The target was the Appr-1-p processing domain protein from Actinomycetes.

Target sequence, possibly a single domain: MPTTHTTGDLLTLGLPALAHGCNCRGSMAGGIARQVRERWPALVREYERRCLAGEFRLGDVMPWETPEGVVVYNLATQVERGADARLEAIDATVRAALADAAARGIDRLGVPHLGSGIGGLRWPDVWKLLEDAGAGSPVELVVVGRVHRDRG

Starting nanobody (VHH), numbered sequentially along the chain: QGQLVESGGGLVQPGGSLRLSCADAGDISNVVARAWYRQAPGKERELVARISRNGSTKYADFVKGRFTISRDNAKSTLYLQMNSLKPEDTAMYYCARYDLNKSLPVVYIYWGQGTRVTVSA

The predicted pose of the binder on its target:
Amino acid sequence: MPTTHTTGDLLTLGLPALAHGCNCRGSMAGGIARQVRERWPALVREYERRCLAGEFRLGDVMPWETPEGVVVYNLATQVERGADARLEAIDATVRAALADAAARGIDRLGVPHLGSGIGGLRWPDVWKLLEDAGAGSPVELVVVGRVHRDRG
Amino acid sequence: QGQLVESGGGLVQPGGSLRLSCADAGDISNVVARAWYRQAPGKERELVARISRNGSTKYADFVKGRFTISRDNAKSTLYLQMNSLKPEDTAMYYCARYDLNKSLPVVYIYWGQGTRVTVSA
């Protein structure tokens, strides 16, 4: 499926599934991760438990079925907090999330600008990975950019 | 090991119709979706339509209601009904299937050999 881009709020676009980048240290402090923490406390408790137990490592995916019926994919894209995002981990985790979504009969998966903000990666490199991952999947990968200042 | 075999292509006038078929003799238990793609000379291969295992469909914007993807699961056959054909629809049309490999996990695409559609006066 062609990977598409739109702007908006990932959590409020009515998508049947969404994914976001996570560290392996059990912290959801900023950006989309903070919104996930505020909306789904039970998700955060399981993510924290897995991190403390060494059960959530780079390249892992934790699917979470919310009460609203949205599936949230928690992607281990970095080990540490901050600027530690890994292109290889983004590639592996997004492909695994797309495969799980396909198995569930989910047709669209929303993602933010993975790893390029706090995570420290260059967006064009991440975009290329997302285009290639989407091309191999029957699930439409929808990249959701946040509304920010004009980039003229 | 299944093989995808397309048929139903040919020469047709503008405004005409064709029905493409894709036979799939393989095991479909791991098939999560099936699709039609096309490639015009000098262009990249592009999605035409996809049908998911649950029957949900997605069409490319250029289709604009002219094409219909469908399937017959009993015959393991995928169809593309193409109506109101235009010269810009001239391309090789490929059947694709998406297989889930649960061991990795990953989705693989398998391609047919293609069937030619030519729309000209």
């Amino acid at each position: 499926m062609p990977t598409t881009h739109t702007t908006g709020d990932l959590l409020t676009l009515g998508l049947p599934a969404l994914a976001h980048g996570c560290n392996c240290r059990g912290s959801m402090a900023g950006g989309i991760a903070r919104q996930v923490r505020e909306r789904w406390p039970a998700l955060v408790r399981e993510y924290e438990r897995r991190c403390l137990a060494g059960e959530f490592r780079l390249g892992d995916v934790m699917p979470w079925e919310t009460p609203e019926g949205v599936v949230v994919y928690n992607l281990a894209t970095q080990v540490e907090r901050g600027a530690d995002a890994r292109l290889e981990a983004i590639d592996a985790t997004v492909r695994a999330a797309l495969a799980d979504a396909a198995a569930r009969g989910i047709d669209r998966l929303g993602v933010p600008h993975l790893g390029s903000g706090i995570g420290g990666l260059r967006w064009p490199d991440v975009w290329k990975l997302l285009e290639d991952a989407g091309a191999g999947s029957p699930v439409e990968l929808v990249v959701v950019g946040r509304v920010h200042r004009d980039r003229g | 090991q299944g093989q995808l075999v397309e048929s139903g292509g040919g020469l047709v006038q503008p405004g005409g119709s064709l029905r493409l078929s894709c036979a799939d003799a393989g095991d479909i238990s791991n098939v999560v979706a099936r699709a039609w793609y096309r490639q015009a000379p000098g262009k990249e291969r592009e999605l035409v339509a996809r049908i998911s295992r649950n029957g949900s469909t997605k069409y490319a914007d250029f289709v604009k209601g002219r094409f219909t993807i469908s399937r017959d699961n009993a015959k393991s056959t995928l169809y593309l009904q193409m109506n109101s054909l235009k010269p810009e629809d001239t391309a090789m049309y490929y059947c694709a299937r998406y297989d889930l490999n649960k061991s990795l996990p990953v989705v693989y695409i398998y391609w047919g050999q293609g069937t030619r559609v030519t729309v000209s006066a």

All structures and binding effects were predictions, obtained by evaluating modelled interfaces rather than by measurement.

## Variant 1: p.Tyr98Met

The change p.Tyr98Met, in the nanobody's CDR3, was predicted to be highly deleterious. In the starting design, Tyr98 lay against target Gly136, Ser137 and Pro138, where a helix gives way to a loop. With methionine, no reliable binding pose emerged, suggesting that a flexible chain could not replace a broad ring on this surface.

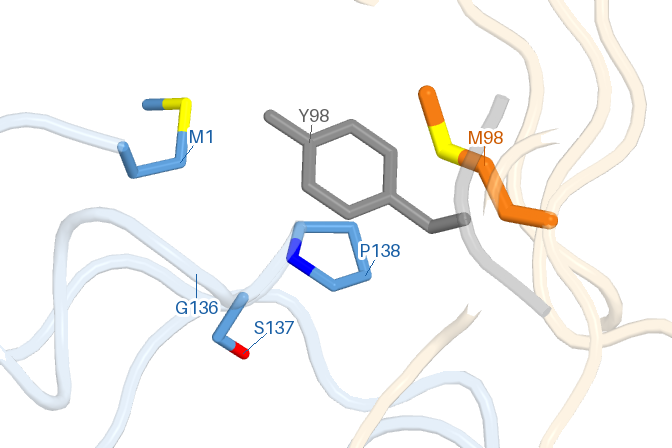
The p.Tyr98Met site with target Met1 and Gly136 to Pro138, showing the old side chain in gray, the new one in orange and target residues in blue. The close-ups each come from a single predicted structure, whose polar contacts are dashed; a bond that most other predictions lack is treated as absent in the text.

## Variant 2: p.Tyr98Trp

At the same position, p.Tyr98Trp was predicted to be neutral. Tryptophan preserved the packing against target Ser137 and Pro138 and formed a hydrogen bond to the Gly136 backbone. Another aromatic ring could apparently do the same job, but it offered no clear advantage, and tyrosine was retained.

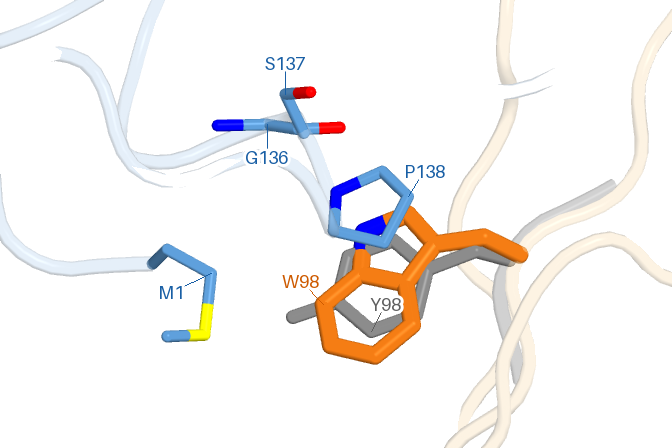
The p.Tyr98Trp site beside target Met1 and Gly136 to Pro138.

## Variant 3: p.Arg50Tyr

With p.Arg50Tyr in CDR2, computed binding went down sharply. Arg50 had packed against target Met1 and Pro138, formed a salt bridge with Asp107 and donated a hydrogen bond to the Pro138 backbone. The variant could not be placed confidently on the target, plausibly because tyrosine lacks the charge and flexible reach of arginine.

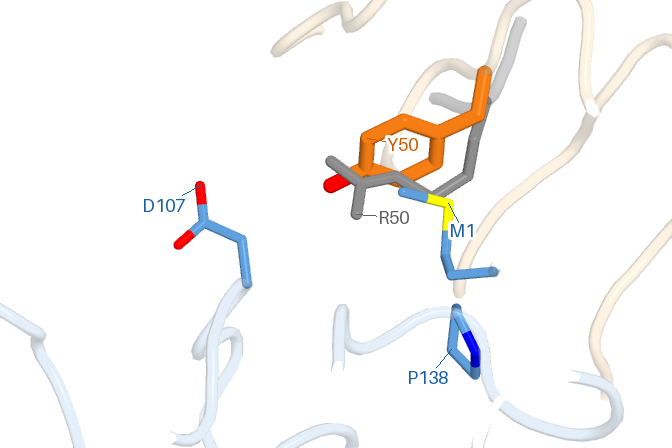
The p.Arg50Tyr site with target Met1, Asp107 and Pro138.

## Variant 4: p.Tyr98Arg and p.Leu100Ser

Together, the CDR3 changes p.Tyr98Arg and p.Leu100Ser were predicted to impair binding severely. They replaced both the ring covering target Gly136 to Pro138 and the leucine resting on the helical target residues Ala99 and Ala103. No dependable pose remained. Loss of nonpolar packing was a likely cause, although the effects of the two changes could not be separated.

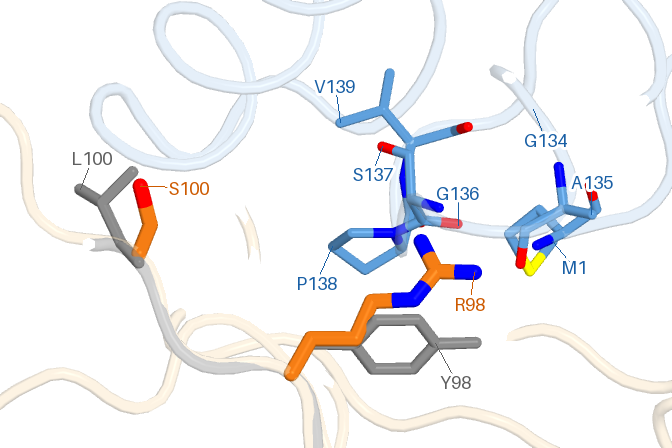
The p.Tyr98Arg and p.Leu100Ser variant laid onto the earlier design's pose, with target Met1 and Gly134 to Val139.

## Variant 5: p.Tyr98Val and p.Leu100Met

Combining p.Tyr98Val with p.Leu100Met gave a much lower predicted affinity than the starting design. Both new side chains were hydrophobic, yet the nanobody's placement became uncertain. Removal of the ring beside target Pro138 might have been enough to explain this, but a contribution from Met100 could not be excluded.

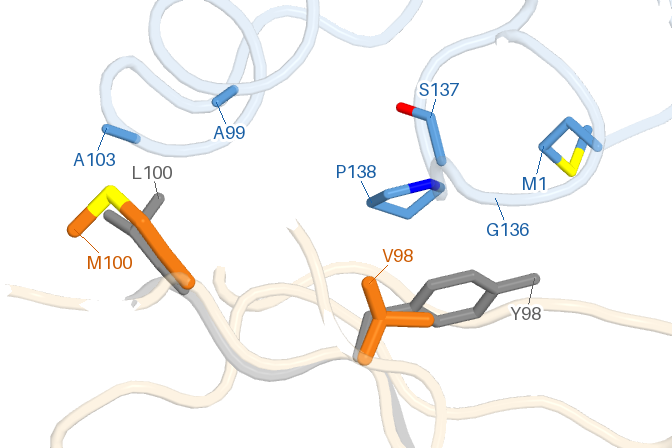
The p.Tyr98Val and p.Leu100Met variant laid onto the earlier design's pose, with target Met1, Ala99, Ala103 and Gly136 to Pro138.

## Variant 6: p.Val32Trp

In CDR1, p.Val32Trp was predicted to be very damaging. Val32 had sat against Ala102 of the target helix, whereas tryptophan yielded no convincing complex. An alanine lets its neighbours approach the helix closely, so there was probably too little room for an indole ring.

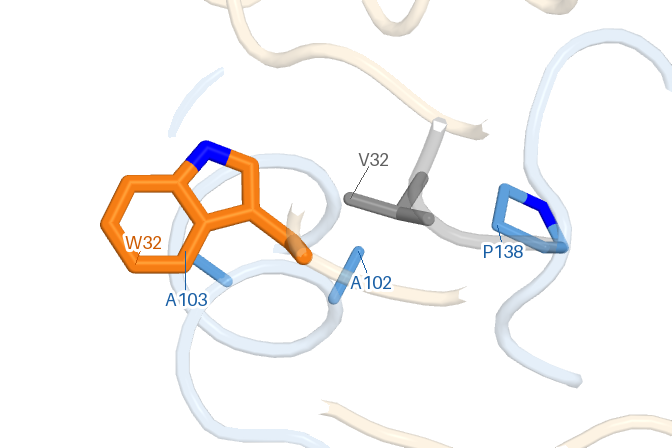
The p.Val32Trp site with target Ala102, Ala103 and Pro138.

## Variant 7: p.Val107Ile

The CDR3 change p.Val107Ile was predicted to improve binding. Valine had touched only target Ala99, while isoleucine also reached Ser137 and Pro138. Its extra carbon appeared to help bridge the helix and the neighbouring loop, outweighing the loss of binder Arg53's hydrogen bond to the target Ala103 backbone and of binder Tyr98's contact with target Gly136. This became the best design so far.

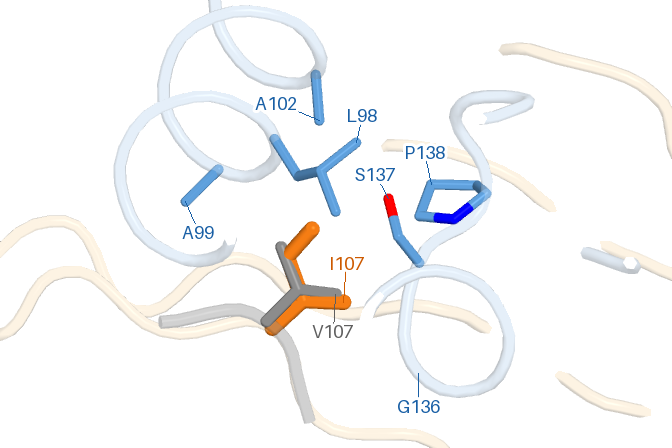
The p.Val107Ile site among target Leu98, Ala99, Ala102 and Gly136 to Pro138.

## Variant 8: p.Tyr98Leu

When p.Tyr98Leu was added to the Ile107 design, computed binding went down steeply. Tyrosine had still covered target Ser137 and Pro138 in this background, and leucine left the complex without a well-defined pose. Hydrophobicity alone therefore seemed insufficient, consistent with the tendency of aromatic faces to stack on proline.

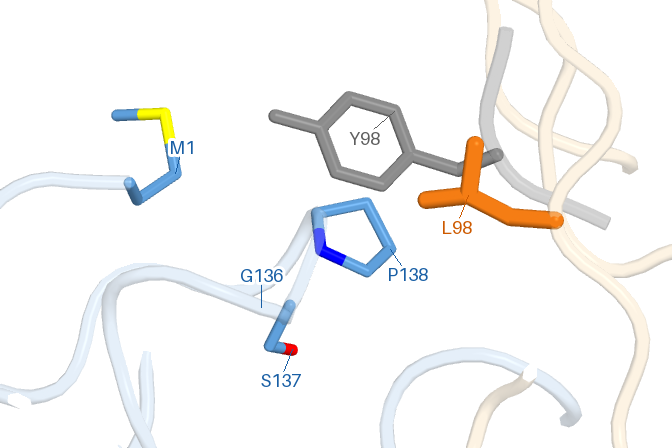
The p.Tyr98Leu site with target Met1 and Gly136 to Pro138.

## Variant 9: p.Leu100Val

Shortening a CDR3 side chain through p.Leu100Val was predicted to be strongly beneficial. Leucine had packed against target Ala99 and Ala103, whereas valine only grazed these and Ala102. New contacts appeared elsewhere, however: binder Lys102 met target Ala103, binder Pro105 met target Ala96, and binder Ile107 met target Leu98. The smaller residue may have let the whole loop settle against the helix. Val100 was carried forward with Ile107.

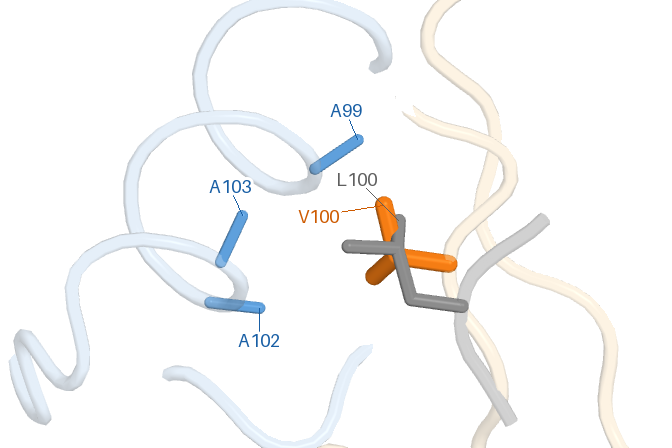
The p.Leu100Val site facing target Ala99, Ala102 and Ala103.

## Variant 10: p.Val100Ile

With p.Val100Ile, predicted affinity was lower than for the best design so far. Isoleucine restored firmer packing on target Ala99 and Ala103, but the contacts just gained by binder Lys102, Pro105 and Ile107 disappeared. This supported the idea that extra bulk here propped the loop away from the helix, and valine was kept.

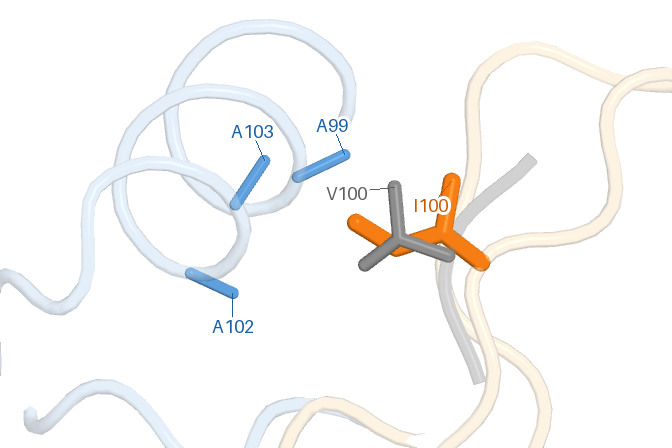
The p.Val100Ile site facing target Ala99, Ala102 and Ala103.

## Variant 11: p.Ile109Tyr

Near the end of CDR3, p.Ile109Tyr was predicted to be markedly deleterious. Tyrosine touched target Gly136 as isoleucine had, while binder Pro105 lost its contact with target Ala96. The ring may have shifted the loop, but these modest differences did not explain so large an effect.

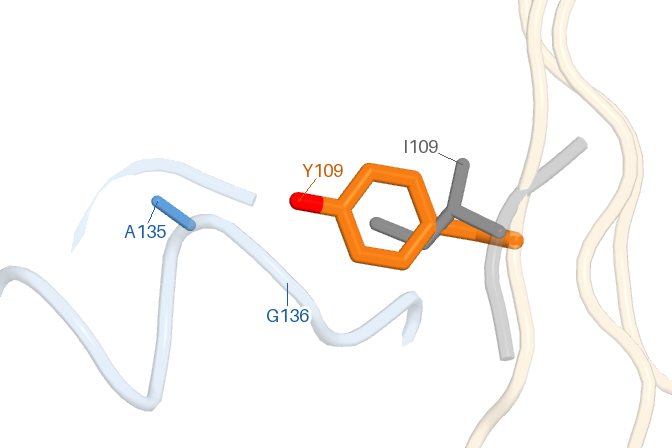
The p.Ile109Tyr site beside target Ala135 and Gly136.

## Variant 12: p.Lys102Pro

The CDR3 change p.Lys102Pro was predicted to be tolerated, leaving computed binding about the same. Lysine had leaned on target Ala103, and proline made no persistent contact with the target. The lysine contact thus seemed dispensable, unless a stiffer loop compensated for its loss. The change was not adopted.

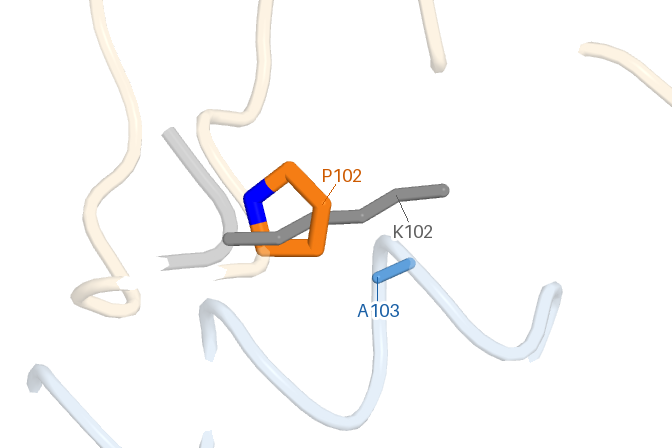
The p.Lys102Pro site with target Ala103.

## Variant 13: p.Arg50Glu

Reversing a CDR2 charge with p.Arg50Glu was predicted to impair binding greatly. In the best design so far, Arg50 no longer showed its salt bridge, but still contacted target Met1 and Pro138 and bonded to the Pro138 backbone. Glutamate cannot donate that hydrogen bond and might be repelled by target Asp107, which could explain why no credible pose was obtained.

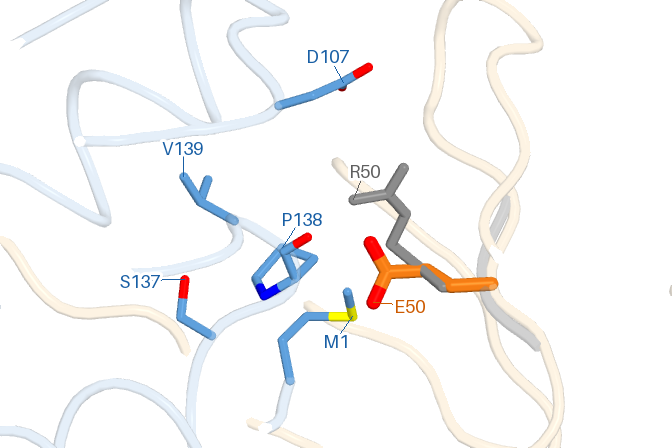
The p.Arg50Glu variant laid onto the earlier design's pose, with target Met1, Asp107 and Ser137 to Val139.

## Variant 14: p.Ile109Arg

After p.Ile109Arg, predicted affinity was essentially unchanged. Arginine exchanged packing on target Gly136 for a hydrogen bond to the Ala135 backbone, a natural partner because carbonyl groups are often exposed at a helix end. Binder Lys102 and Pro105 meanwhile lost contact with target Ala103 and Ala96, respectively. The gain and losses may have cancelled, and Ile109 stayed.

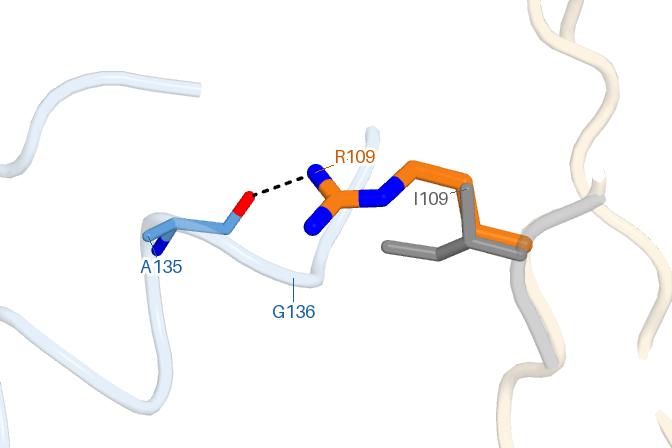
The p.Ile109Arg site beside target Ala135 and Gly136.

## Variant 15: p.Ser56Asn and p.Pro105Leu

Pairing p.Ser56Asn in CDR2 with p.Pro105Leu in CDR3 was predicted to be advantageous. Asparagine maintained serine's hydrogen bond to target Asp107 and also packed against that residue. Proline had contacted target Ala96 and Ala99, whereas leucine lay across Ala96 and Asp100, one helical turn apart. Either longer side chain could have improved the fit, and neither was tested alone. Both entered the best design so far.

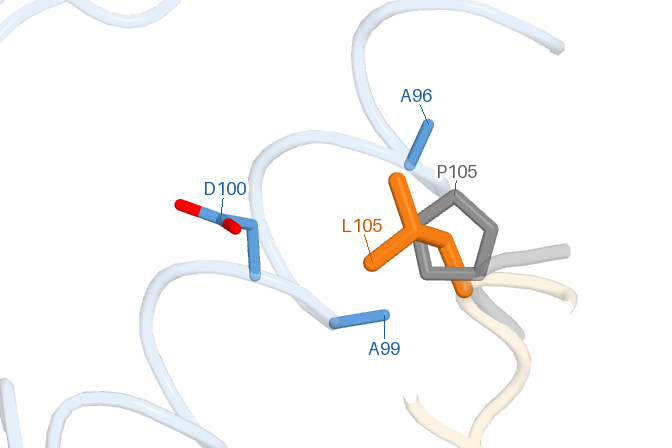
The p.Pro105Leu site with target Ala96, Ala99 and Asp100.

## Variant 16: p.Arg53Ala and p.Ile107Trp

With p.Arg53Ala in CDR2 and p.Ile107Trp in CDR3, computed binding went down substantially. Arg53 had by then regained its hydrogen bond to the target Ala103 backbone, and alanine made no lasting contact. Trp107 kept isoleucine's partners and added packing and a backbone hydrogen bond at target Gly136, but binder Ala33 and Arg50 ceased to pack against target Pro138. Crowding by tryptophan, loss of the arginine, or both may have been responsible, and neither change was kept.

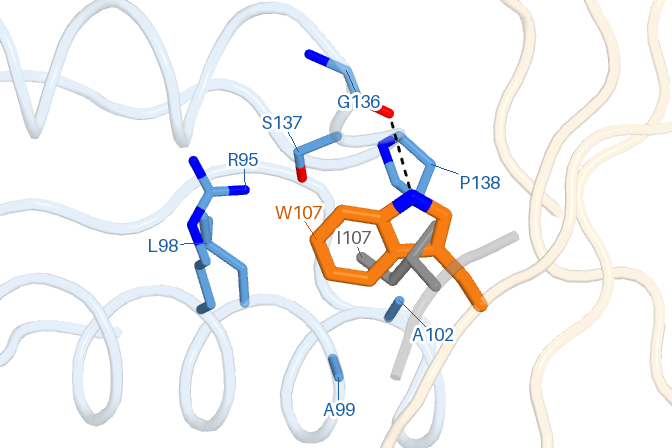
The p.Ile107Trp site among target Arg95, Leu98, Ala99, Ala102 and Gly136 to Pro138.

## The final design and the target's preferences

The best design overall was variant 15, which carried p.Ser56Asn, p.Leu100Val, p.Pro105Leu and p.Val107Ile. Its interface was modelled with confidence, and its predicted affinity was much higher than that of the starting nanobody.

Final sequence: QGQLVESGGGLVQPGGSLRLSCADAGDISNVVARAWYRQAPGKERELVARISRNGNTKYADFVKGRFTISRDNAKSTLYLQMNSLKPEDTAMYYCARYDVNKSLLVIYIYWGQGTRVTVSA

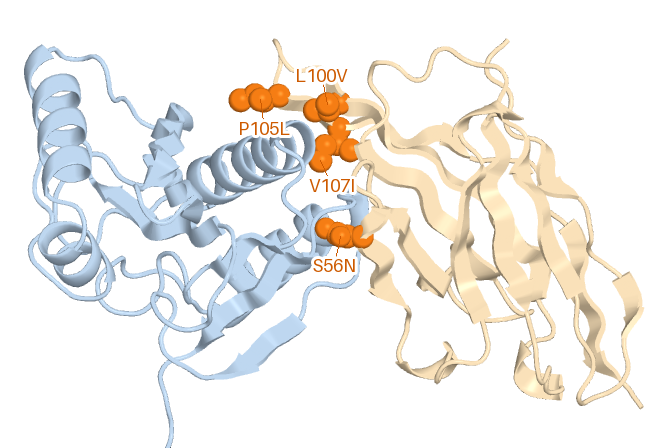
The final complex, with the target in pale blue, the binder in pale orange and side chains that differ from the start as orange spheres.

The predictions favored a binder that fitted closely against both the target's alanine-rich helix, from Ala96 to Ala103, and its loop around Pro138. Along the helix, this meant modestly sized aliphatic side chains on the binder: valine at positions 32 and 100, and isoleucine at 107 to reach across to the loop. Beside target Pro138, it meant an aromatic residue at binder position 98, either tyrosine or tryptophan, and arginine at 50.

The rest of CDR2 supplied a polar edge, with binder Ser52 and Asn56 bonding to target Asp107, binder Arg53 and Asn54 to the target backbone, and binder Lys58 pairing with target Glu140, although none was varied alone. Asn56 and Leu105 were favored as a pair, while binder position 102 accepted proline and 109 accepted arginine.

The predictions disfavored removing the ring at 98, placing tyrosine or glutamate at 50, introducing tryptophan at 32 or tyrosine at 109, and enlarging Val100 to leucine or isoleucine. Overall, they favored side chains that let their neighbours reach the target over those that simply made more contact themselves.